Antibody substitutions against the tail tube GTA-gp10-like protein

The starting design is an antibody Fv that sits across helices and a strand of the tail tube GTA-gp10-like protein. Nothing here is measured in a lab: every structure and outcome is a computed prediction.

Target: MAIEEKPFPLDVNEARGEVALWVDDVPLVLAAEMGRLSAVSTRLQCKSLNDLFLRLSDVEAAATVAGIELLTVKGKPLEAITKLKLKHFGDCRVAFLAVLAHHFDGEDPGNVEAADKAA

Starting design: VH: QVQLQESGPGLVKPSETLSLTCTVSGGKFRYKIWSWIRQPPGKGLEWIGYIFGDIVPRYNPSLKSRVTISVDTAKNQFSLNLNSVTAADTAVYYCARTEIGTYMNGGTYEEIEVWGQGTPVTVSS VL: DIVMTQSPLSLPVTPGEPASMSCRSSQSLESFFGNNRLDWYLQKPGQSPQLLIYLASRRASGVSDRFSGSGSGTNFTLKISRVEAEDVGVYYCMQNFLTPTTFGPGTKVDIK

Structure prediction before any mutation:
Amino acid sequence: MAIEEKPFPLDVNEARGEVALWVDDVPLVLAAEMGRLSAVSTRLQCKSLNDLFLRLSDVEAAATVAGIELLTVKGKPLEAITKLKLKHFGDCRVAFLAVLAHHFDGEDPGNVEAADKAA
Amino acid sequence: QVQLQESGPGLVKPSETLSLTCTVSGGKFRYKIWSWIRQPPGKGLEWIGYIFGDIVPRYNPSLKSRVTISVDTAKNQFSLNLNSVTAADTAVYYCARTEIGTYMNGGTYEEIEVWGQGTPVTVSS
Amino acid sequence: DIVMTQSPLSLPVTPGEPASMSCRSSQSLESFFGNNRLDWYLQKPGQSPQLLIYLASRRASGVSDRFSGSGSGTNFTLKISRVEAEDVGVYYCMQNFLTPTTFGPGTKVDIK
Repeated sequence: MAIEEKPFPLDVNEARGEVALWVDDVPLVLAAEMGRLSAVSTRLQCKSLNDLFLRLSDVEAAATVAGIELLTVKGKPLEAITKLKLKHFGDCRVAFLAVLAHHFDGEDPGNVEAADKAA
Repeated sequence: QVQLQESGPGLVKPSETLSLTCTVSGGKFRYKIWSWIRQPPGKGLEWIGYIFGDIVPRYNPSLKSRVTISVDTAKNQFSLNLNSVTAADTAVYYCARTEIGTYMNGGTYEEIEVWGQGTPVTVSS
Repeated sequence: DIVMTQSPLSLPVTPGEPASMSCRSSQSLESFFGNNRLDWYLQKPGQSPQLLIYLASRRASGVSDRFSGSGSGTNFTLKISRVEAEDVGVYYCMQNFLTPTTFGPGTKVDIK
């Protein structure tokens, strides 16, 4: 019944607000720098930053694919997209919210020492 | 250690709007997930909805037509408005902070971890 | 919506003895990585709910190791190895796999 204990196979810089995500067996590291958010917004033809956040926080195929492709800083996002199924969208949504929350929270980079949660 | 405290009127007349405020102290406020949950007398818990930051609400479909959750960042507060109340809306109302993130193994979580004390609301003529 | 059910709804207990309760979901709560998005809360009389177990089996900070959670998919169990008087209250399971988040009806634990 134990939660999976093996370490994530990519280096995740939590101090910079990076977030781990698995799509199927494909590990990804996401980041939401403004340049990347702008790229997602352009791809989805969003009308505002607010619209972008709503699209990424929802279970929506176009936004999920764009988020995986354009917010990934480490890993193989195109391979992940070829394996993406509807059952993965919940995890993607949580990862997108987590990277957005960290990006706009203004948290101090030095305070992310481990407990039983990464964030 | 974050603390949440509900406030608002304890008695609301049928057909009127229930308005509650949650004041957040002792922690960071901006770009968190802020939730409302209620518990009718002698009954179980019902999730009302949440708001991410100040802009992304999600509501229980059973209440969606009547509910609004909003944020006042200047006051470190978030609020619940529930329109057109009936006796069925009588409950203890809780505000909460939902935690999201990832574990070191890459798994994800989304959990209601910090709760307010709750505020009883009666809908009665 | 994912429907959560719990049994028993009322569980009289004797201090010092073990107790067990179950939770079922109308569909699997297992995510891709194998995590089950099922939490357990205790609401003691007159208090707000407090998190006991998250992801089906992980104890929240400060929770006694007398509490353990297990199960996967649609079937989950919370156990108390040795009941204490302060364990009285209503135990709720909750799923956070899909919106809307939903709770079970609760198992009320009382001293016999």

Numbering runs sequentially along each chain. Heavy CDR2 lays Phe52, Ile55 and Val56 on a hydrophobic helical surface that includes target Phe53, Leu54, Leu97 and Ala101. Heavy CDR3 reaches across to hydrogen-bond with target Phe8 and Trp22. Heavy Tyr50 and Glu110 hold target Arg93, while heavy Thr108 and light Arg37 converge on target Asp91. This design is the first incumbent, the best so far, on which variants are built and against which they are judged.

From what the model says, heavy T102Q likely has little effect on binding. Threonine rests on target Val19, whereas glutamine lies against target Ala20 and hydrogen-bonds to its backbone, apparently an even trade.

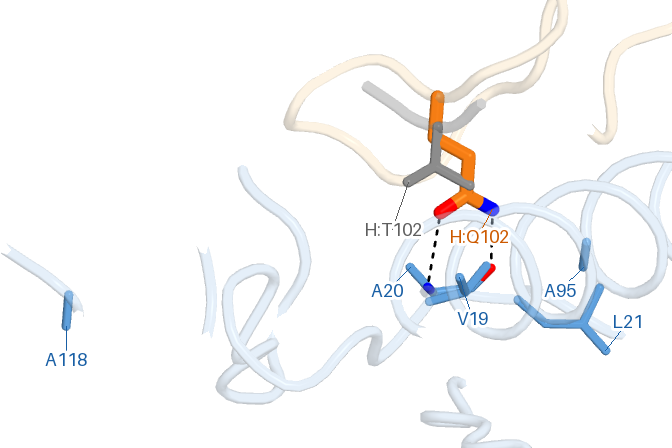
Heavy T102Q near target Val19 and Ala20, with the old side chain gray, the new one orange and target residues blue. Dashes in these pictures mark polar contacts in a single prediction; a bond that most other predictions lack is treated as absent in the text.

With heavy Y31W + I100V, predicted affinity is maintained. The larger tryptophan keeps tyrosine's contact with target Phe104 and adds Phe53, while the shorter valine keeps target Leu97 but loses Ala98. The pose shifts, and the separate effects cannot be untangled. Neither substitution is kept.

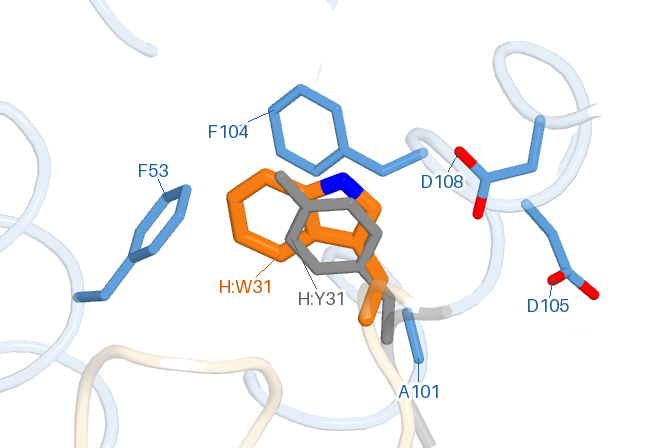
Heavy Y31W beside target Phe53 and Phe104.

Computationally, heavy Y31E + G106A binds far less favorably than the incumbent. A charge replaces the ring lying on target Phe104, and a methyl group appears where glycine skims target Phe8 and Ala20 to Trp22. Either could hurt, but the model cannot place this variant reliably.

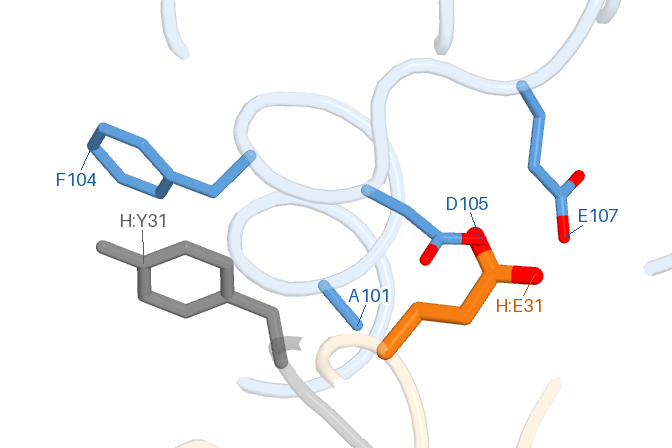
Heavy Y31E, laid onto the earlier design's pose, near target Phe104 and Asp105.

The model suggests that light F33M leaves binding about the same. Methionine gives up target Glu4 but still covers Trp22, so a flexible hydrophobic chain seems an adequate stand-in for the ring. The incumbent stays.

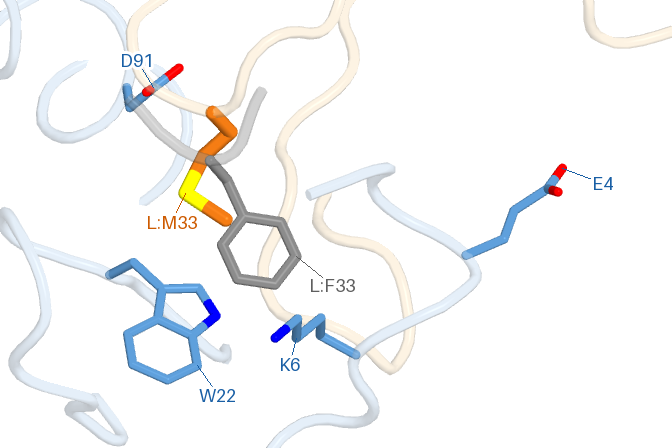
Light F33M with target Glu4 and Trp22.

For light F32S, predicted affinity improves. Phenylalanine lies against target Asp24 and His88; serine keeps the histidine contact and hydrogen-bonds to target Asp91. A small hydroxyl probably suits this acidic patch better than a bulky nonpolar ring does. This variant becomes the incumbent.

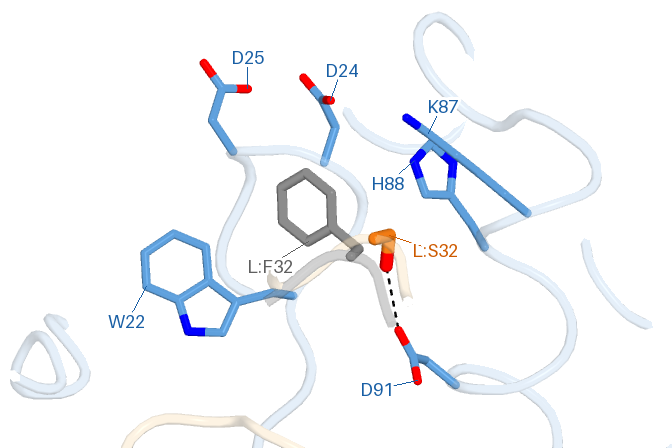
Light F32S among target Asp24, His88 and Asp91.

On this background, heavy T102Q is computed to bind comparably and is set aside. Threonine now already touches target Ala20 and bonds to its backbone, so glutamine, in a shifted pose, merely reproduces those contacts.

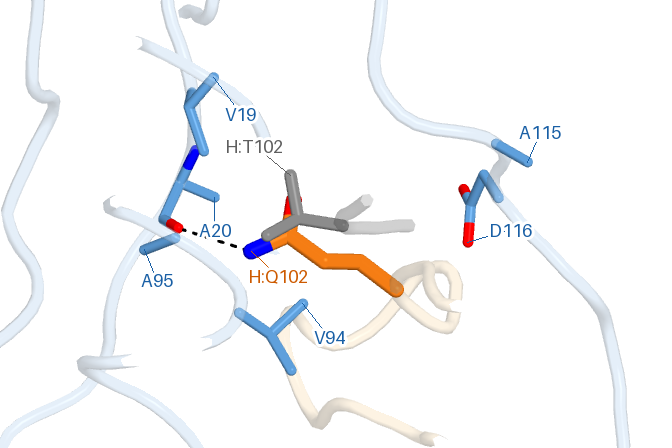
Heavy T102Q beside target Val19 and Ala20.

By the model's account, light R58K likely makes no difference to binding. Both side chains form a salt bridge with target Glu5, suggesting that either positive group will serve. Arginine stays.

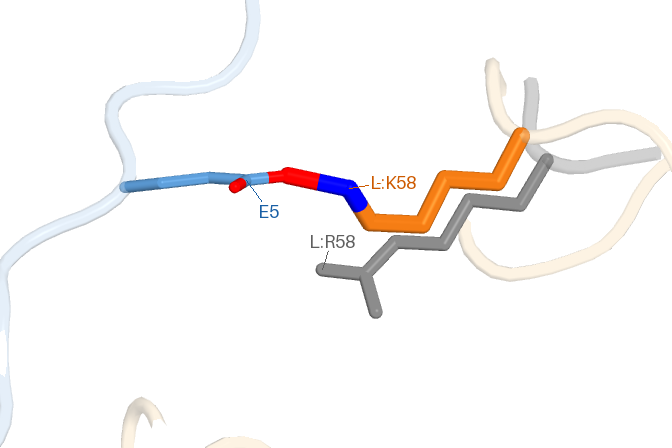
Light R58K with target Glu5.

With heavy G106L, predicted affinity worsens sharply. Glycine lies close along target Phe8 and Ala20 to Trp22, but leucine ends up against target Glu5 in an altered pose. Heavy Asn105 loses its hydrogen bond to target Trp22, and heavy Thr108 loses its hold on target Asp91. There seems to be no room for a side chain here, which would also fit the earlier variant containing heavy G106A.

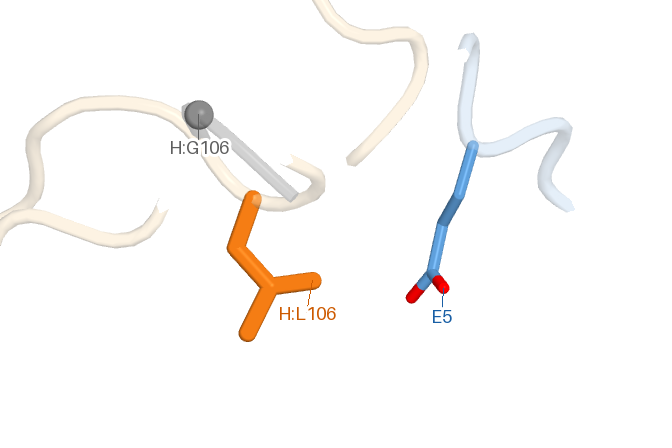
Heavy G106L near target Glu5, with the old binder laid onto the new pose.

In the calculation, heavy E99T binds less favorably than the incumbent. Glutamate has no consistent partner on the target, and threonine only grazes target Lys117. The contacts do not explain the loss, though the glutamate might help shape heavy CDR3.

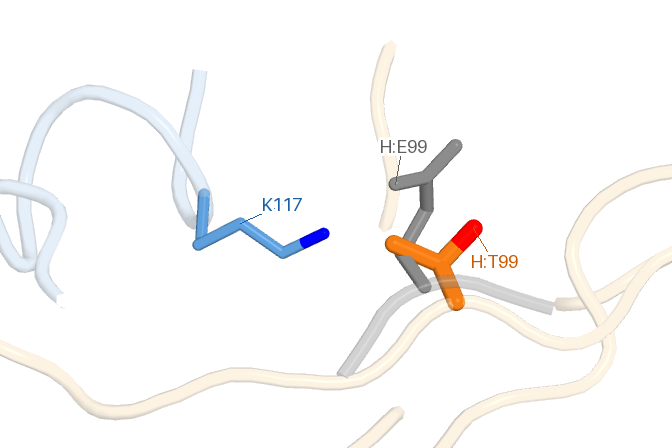
Heavy E99T with target Lys117.

According to the model, light S31A + R37K likely enhances binding. The local contacts hardly change: alanine, like serine, just brushes target Asp91, and lysine preserves arginine's salt bridge to it. The pose adjusts, bringing light Phe33 onto target Ile3 and light Arg58 onto target Glu4. That reseating may explain the gain, but neither substitution can be credited alone. Both pass into the new incumbent.

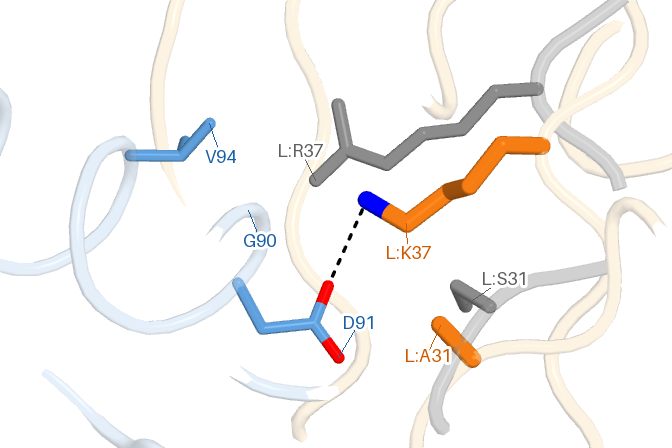
Light S31A + R37K near target Gly90, Asp91 and Val94.

For heavy F52G + V56M, expected affinity falls steeply. Glycine removes the ring covering target Leu97, Leu100 and Ala101, while methionine puts a longer chain where valine meets target Phe53 and Leu54. Lost hydrophobic packing is a plausible cause, but the changes come together and yield no trustworthy structure.

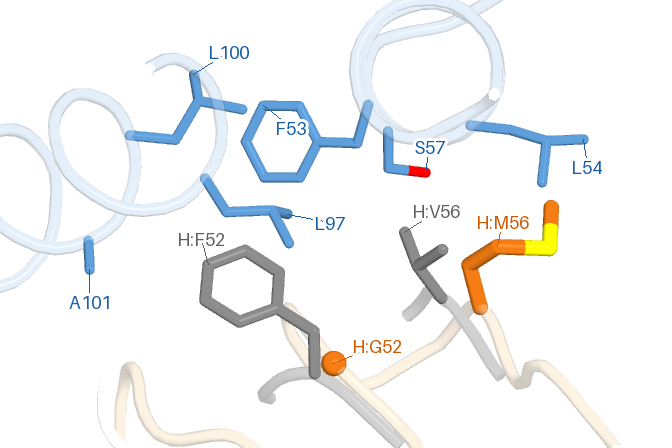
Heavy F52G + V56M, laid onto the earlier design's pose, with target Phe53, Leu54, Leu97 and Leu100.

Computationally, heavy T102Q on the current incumbent binds much less favorably. Glutamine retains threonine's packing on target Val19 and Ala20, and even adds hydrogen bonds to the backbone of target Ala20 and Asn111. The local contacts therefore do not account for the drop. The pose moves and light Phe33 leaves target Ile3, so the cost may lie elsewhere in the interface.

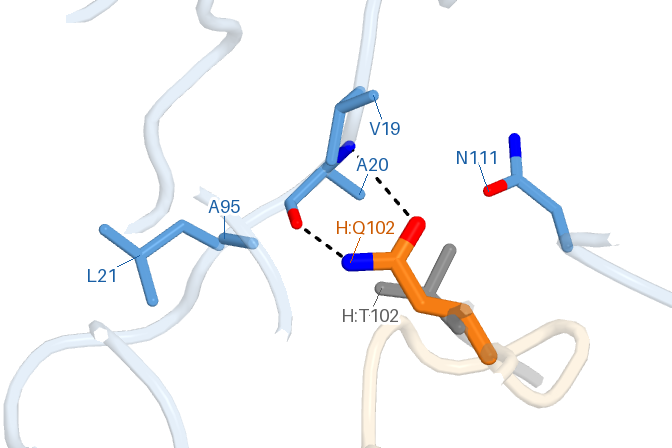
Heavy T102Q with target Val19, Ala20 and Asn111.

The model indicates that light S32W likely diminishes binding. By now serine hydrogen-bonds to target Asp91 and to the backbone of target Trp22 and Asp24. Tryptophan reaches target Lys87 but keeps only the Asp24 bond, and light Phe97 loses its own contact with that lysine. Added bulk appears to be a poor exchange for these polar interactions.

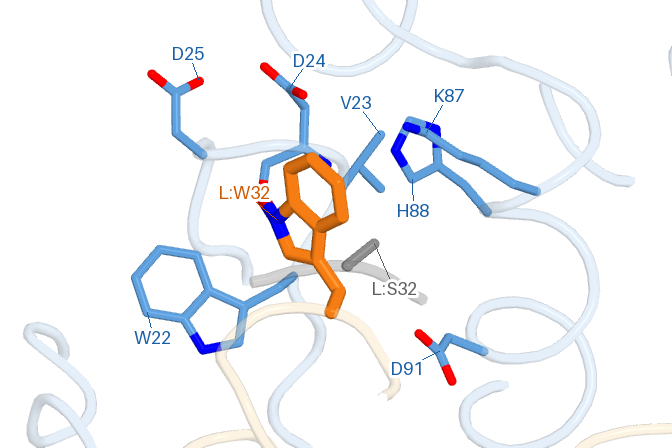
Light S32W among target Trp22, Asp24, Lys87 and Asp91.

With heavy F52I + I100L, modelled affinity is far worse. Isoleucine keeps target Leu97 and Ala101 but misses Leu100, while the new leucine spreads from target Leu97 onto Val94 and Ala98. In the shifted pose, heavy Tyr50 loses its bond to target Arg93, and light Ser32 parts from target Trp22. Both substitutions remain hydrophobic, so shape probably matters, although either could be responsible.

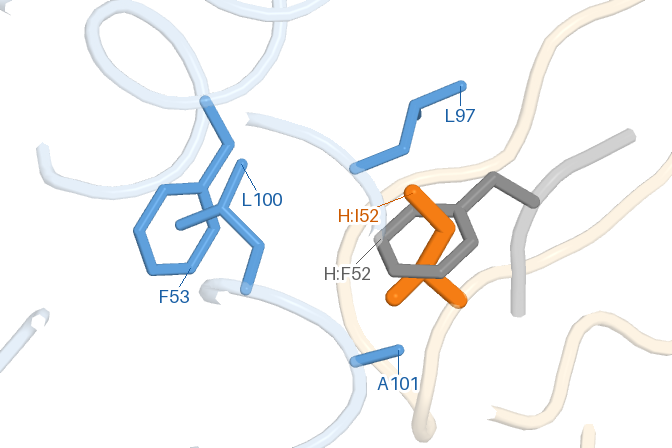
Heavy F52I against target Leu97, Leu100 and Ala101.

Heavy I100V alone is computed to bind more favorably than the incumbent, and takes its place. Isoleucine rests on target Leu97, whereas valine settles against target Val94 and Ala98. As the pose shifts, light Arg58 trades target Glu4 for a salt bridge with Glu5. The shorter side chain may let the Fv seat better. Its earlier neutral showing came with heavy Y31W and a different light chain, either of which could matter.

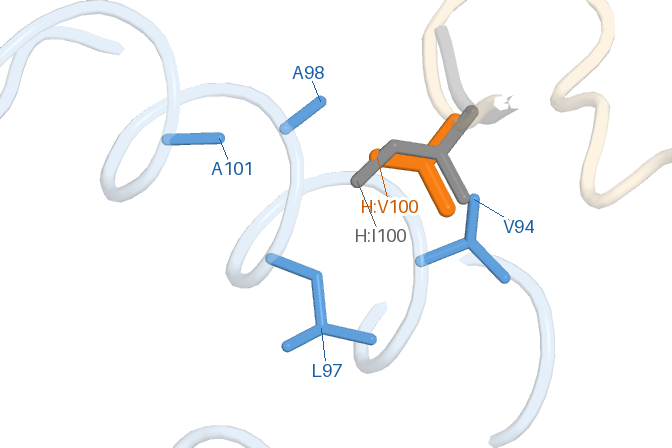
Heavy I100V beside target Val94, Leu97 and Ala98.

From what the model says, heavy K32R + V56P likely has no net effect on binding. Lysine has no steady contact at this stage, and arginine forms a salt bridge with target Asp105. Proline, however, gives up valine's packing on target Phe53 and only skims Leu54. A gain and a loss may cancel, and the incumbent stands.

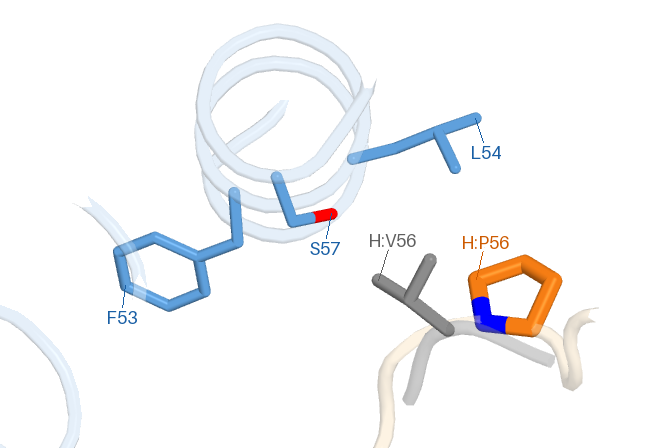
Heavy V56P near target Phe53, Leu54 and Ser57.

For heavy T102Q alongside heavy Val100, predicted affinity is much worse. Both residues touch target Ala20, and glutamine adds a bond to its backbone. But the pose shifts, separating heavy Phe52 from target Leu100 and heavy Glu110 from target Val94, and breaking the bond from light Ser32 to target Trp22. Accommodating the longer side chain seems harmless in the earlier backgrounds and costly in the later ones.

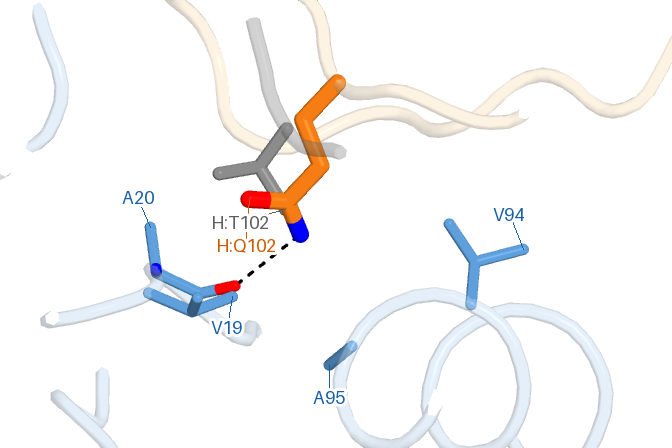
Heavy T102Q with target Val19, Ala20, Val94 and Ala95.

The best design overall carries light S31A + F32S + R37K and heavy I100V. It is predicted to bind far better than the start, with a confidently modelled interface.

Final design: VH: QVQLQESGPGLVKPSETLSLTCTVSGGKFRYKIWSWIRQPPGKGLEWIGYIFGDIVPRYNPSLKSRVTISVDTAKNQFSLNLNSVTAADTAVYYCARTEVGTYMNGGTYEEIEVWGQGTPVTVSS VL: DIVMTQSPLSLPVTPGEPASMSCRSSQSLEASFGNNKLDWYLQKPGQSPQLLIYLASRRASGVSDRFSGSGSGTNFTLKISRVEAEDVGVYYCMQNFLTPTTFGPGTKVDIK

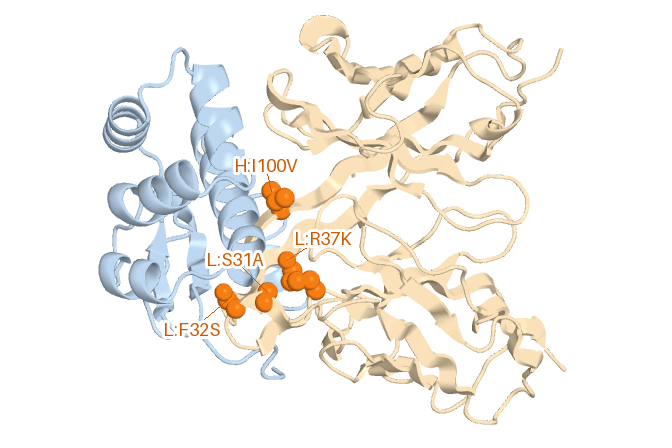
The whole final complex, with the target pale blue, the binder pale orange and side chains that differ from the start as orange spheres.

The predictions favor a binder that meets this target's charged residues with compact polar networks and its hydrophobic helical surface with closely fitted side chains. Target Asp91 is served by a small hydrogen-bonding serine at light 32, a positive charge at light 37 and heavy Thr108, while target Arg93 pairs with heavy Tyr50 and Glu110. The helical surface suits an aromatic ring at heavy 52, aliphatic residues at heavy 55 and 56, and a short valine at heavy 100. Along the target's strand, the model prefers glycine at heavy 106 and threonine at heavy 102, with the backbone of heavy 104 and 105 free to hydrogen-bond. Light 33 accepts either hydrophobic residue tried, and light 58 either positive one.

The predictions argue against bulk at heavy 106 or light 32, glutamine at heavy 102 and threonine in place of heavy Glu99. They also caution against losing the ring at heavy 52, though that evidence comes only from paired substitutions. Above all, they favor a new local contact only when the rest of the interface stays well seated.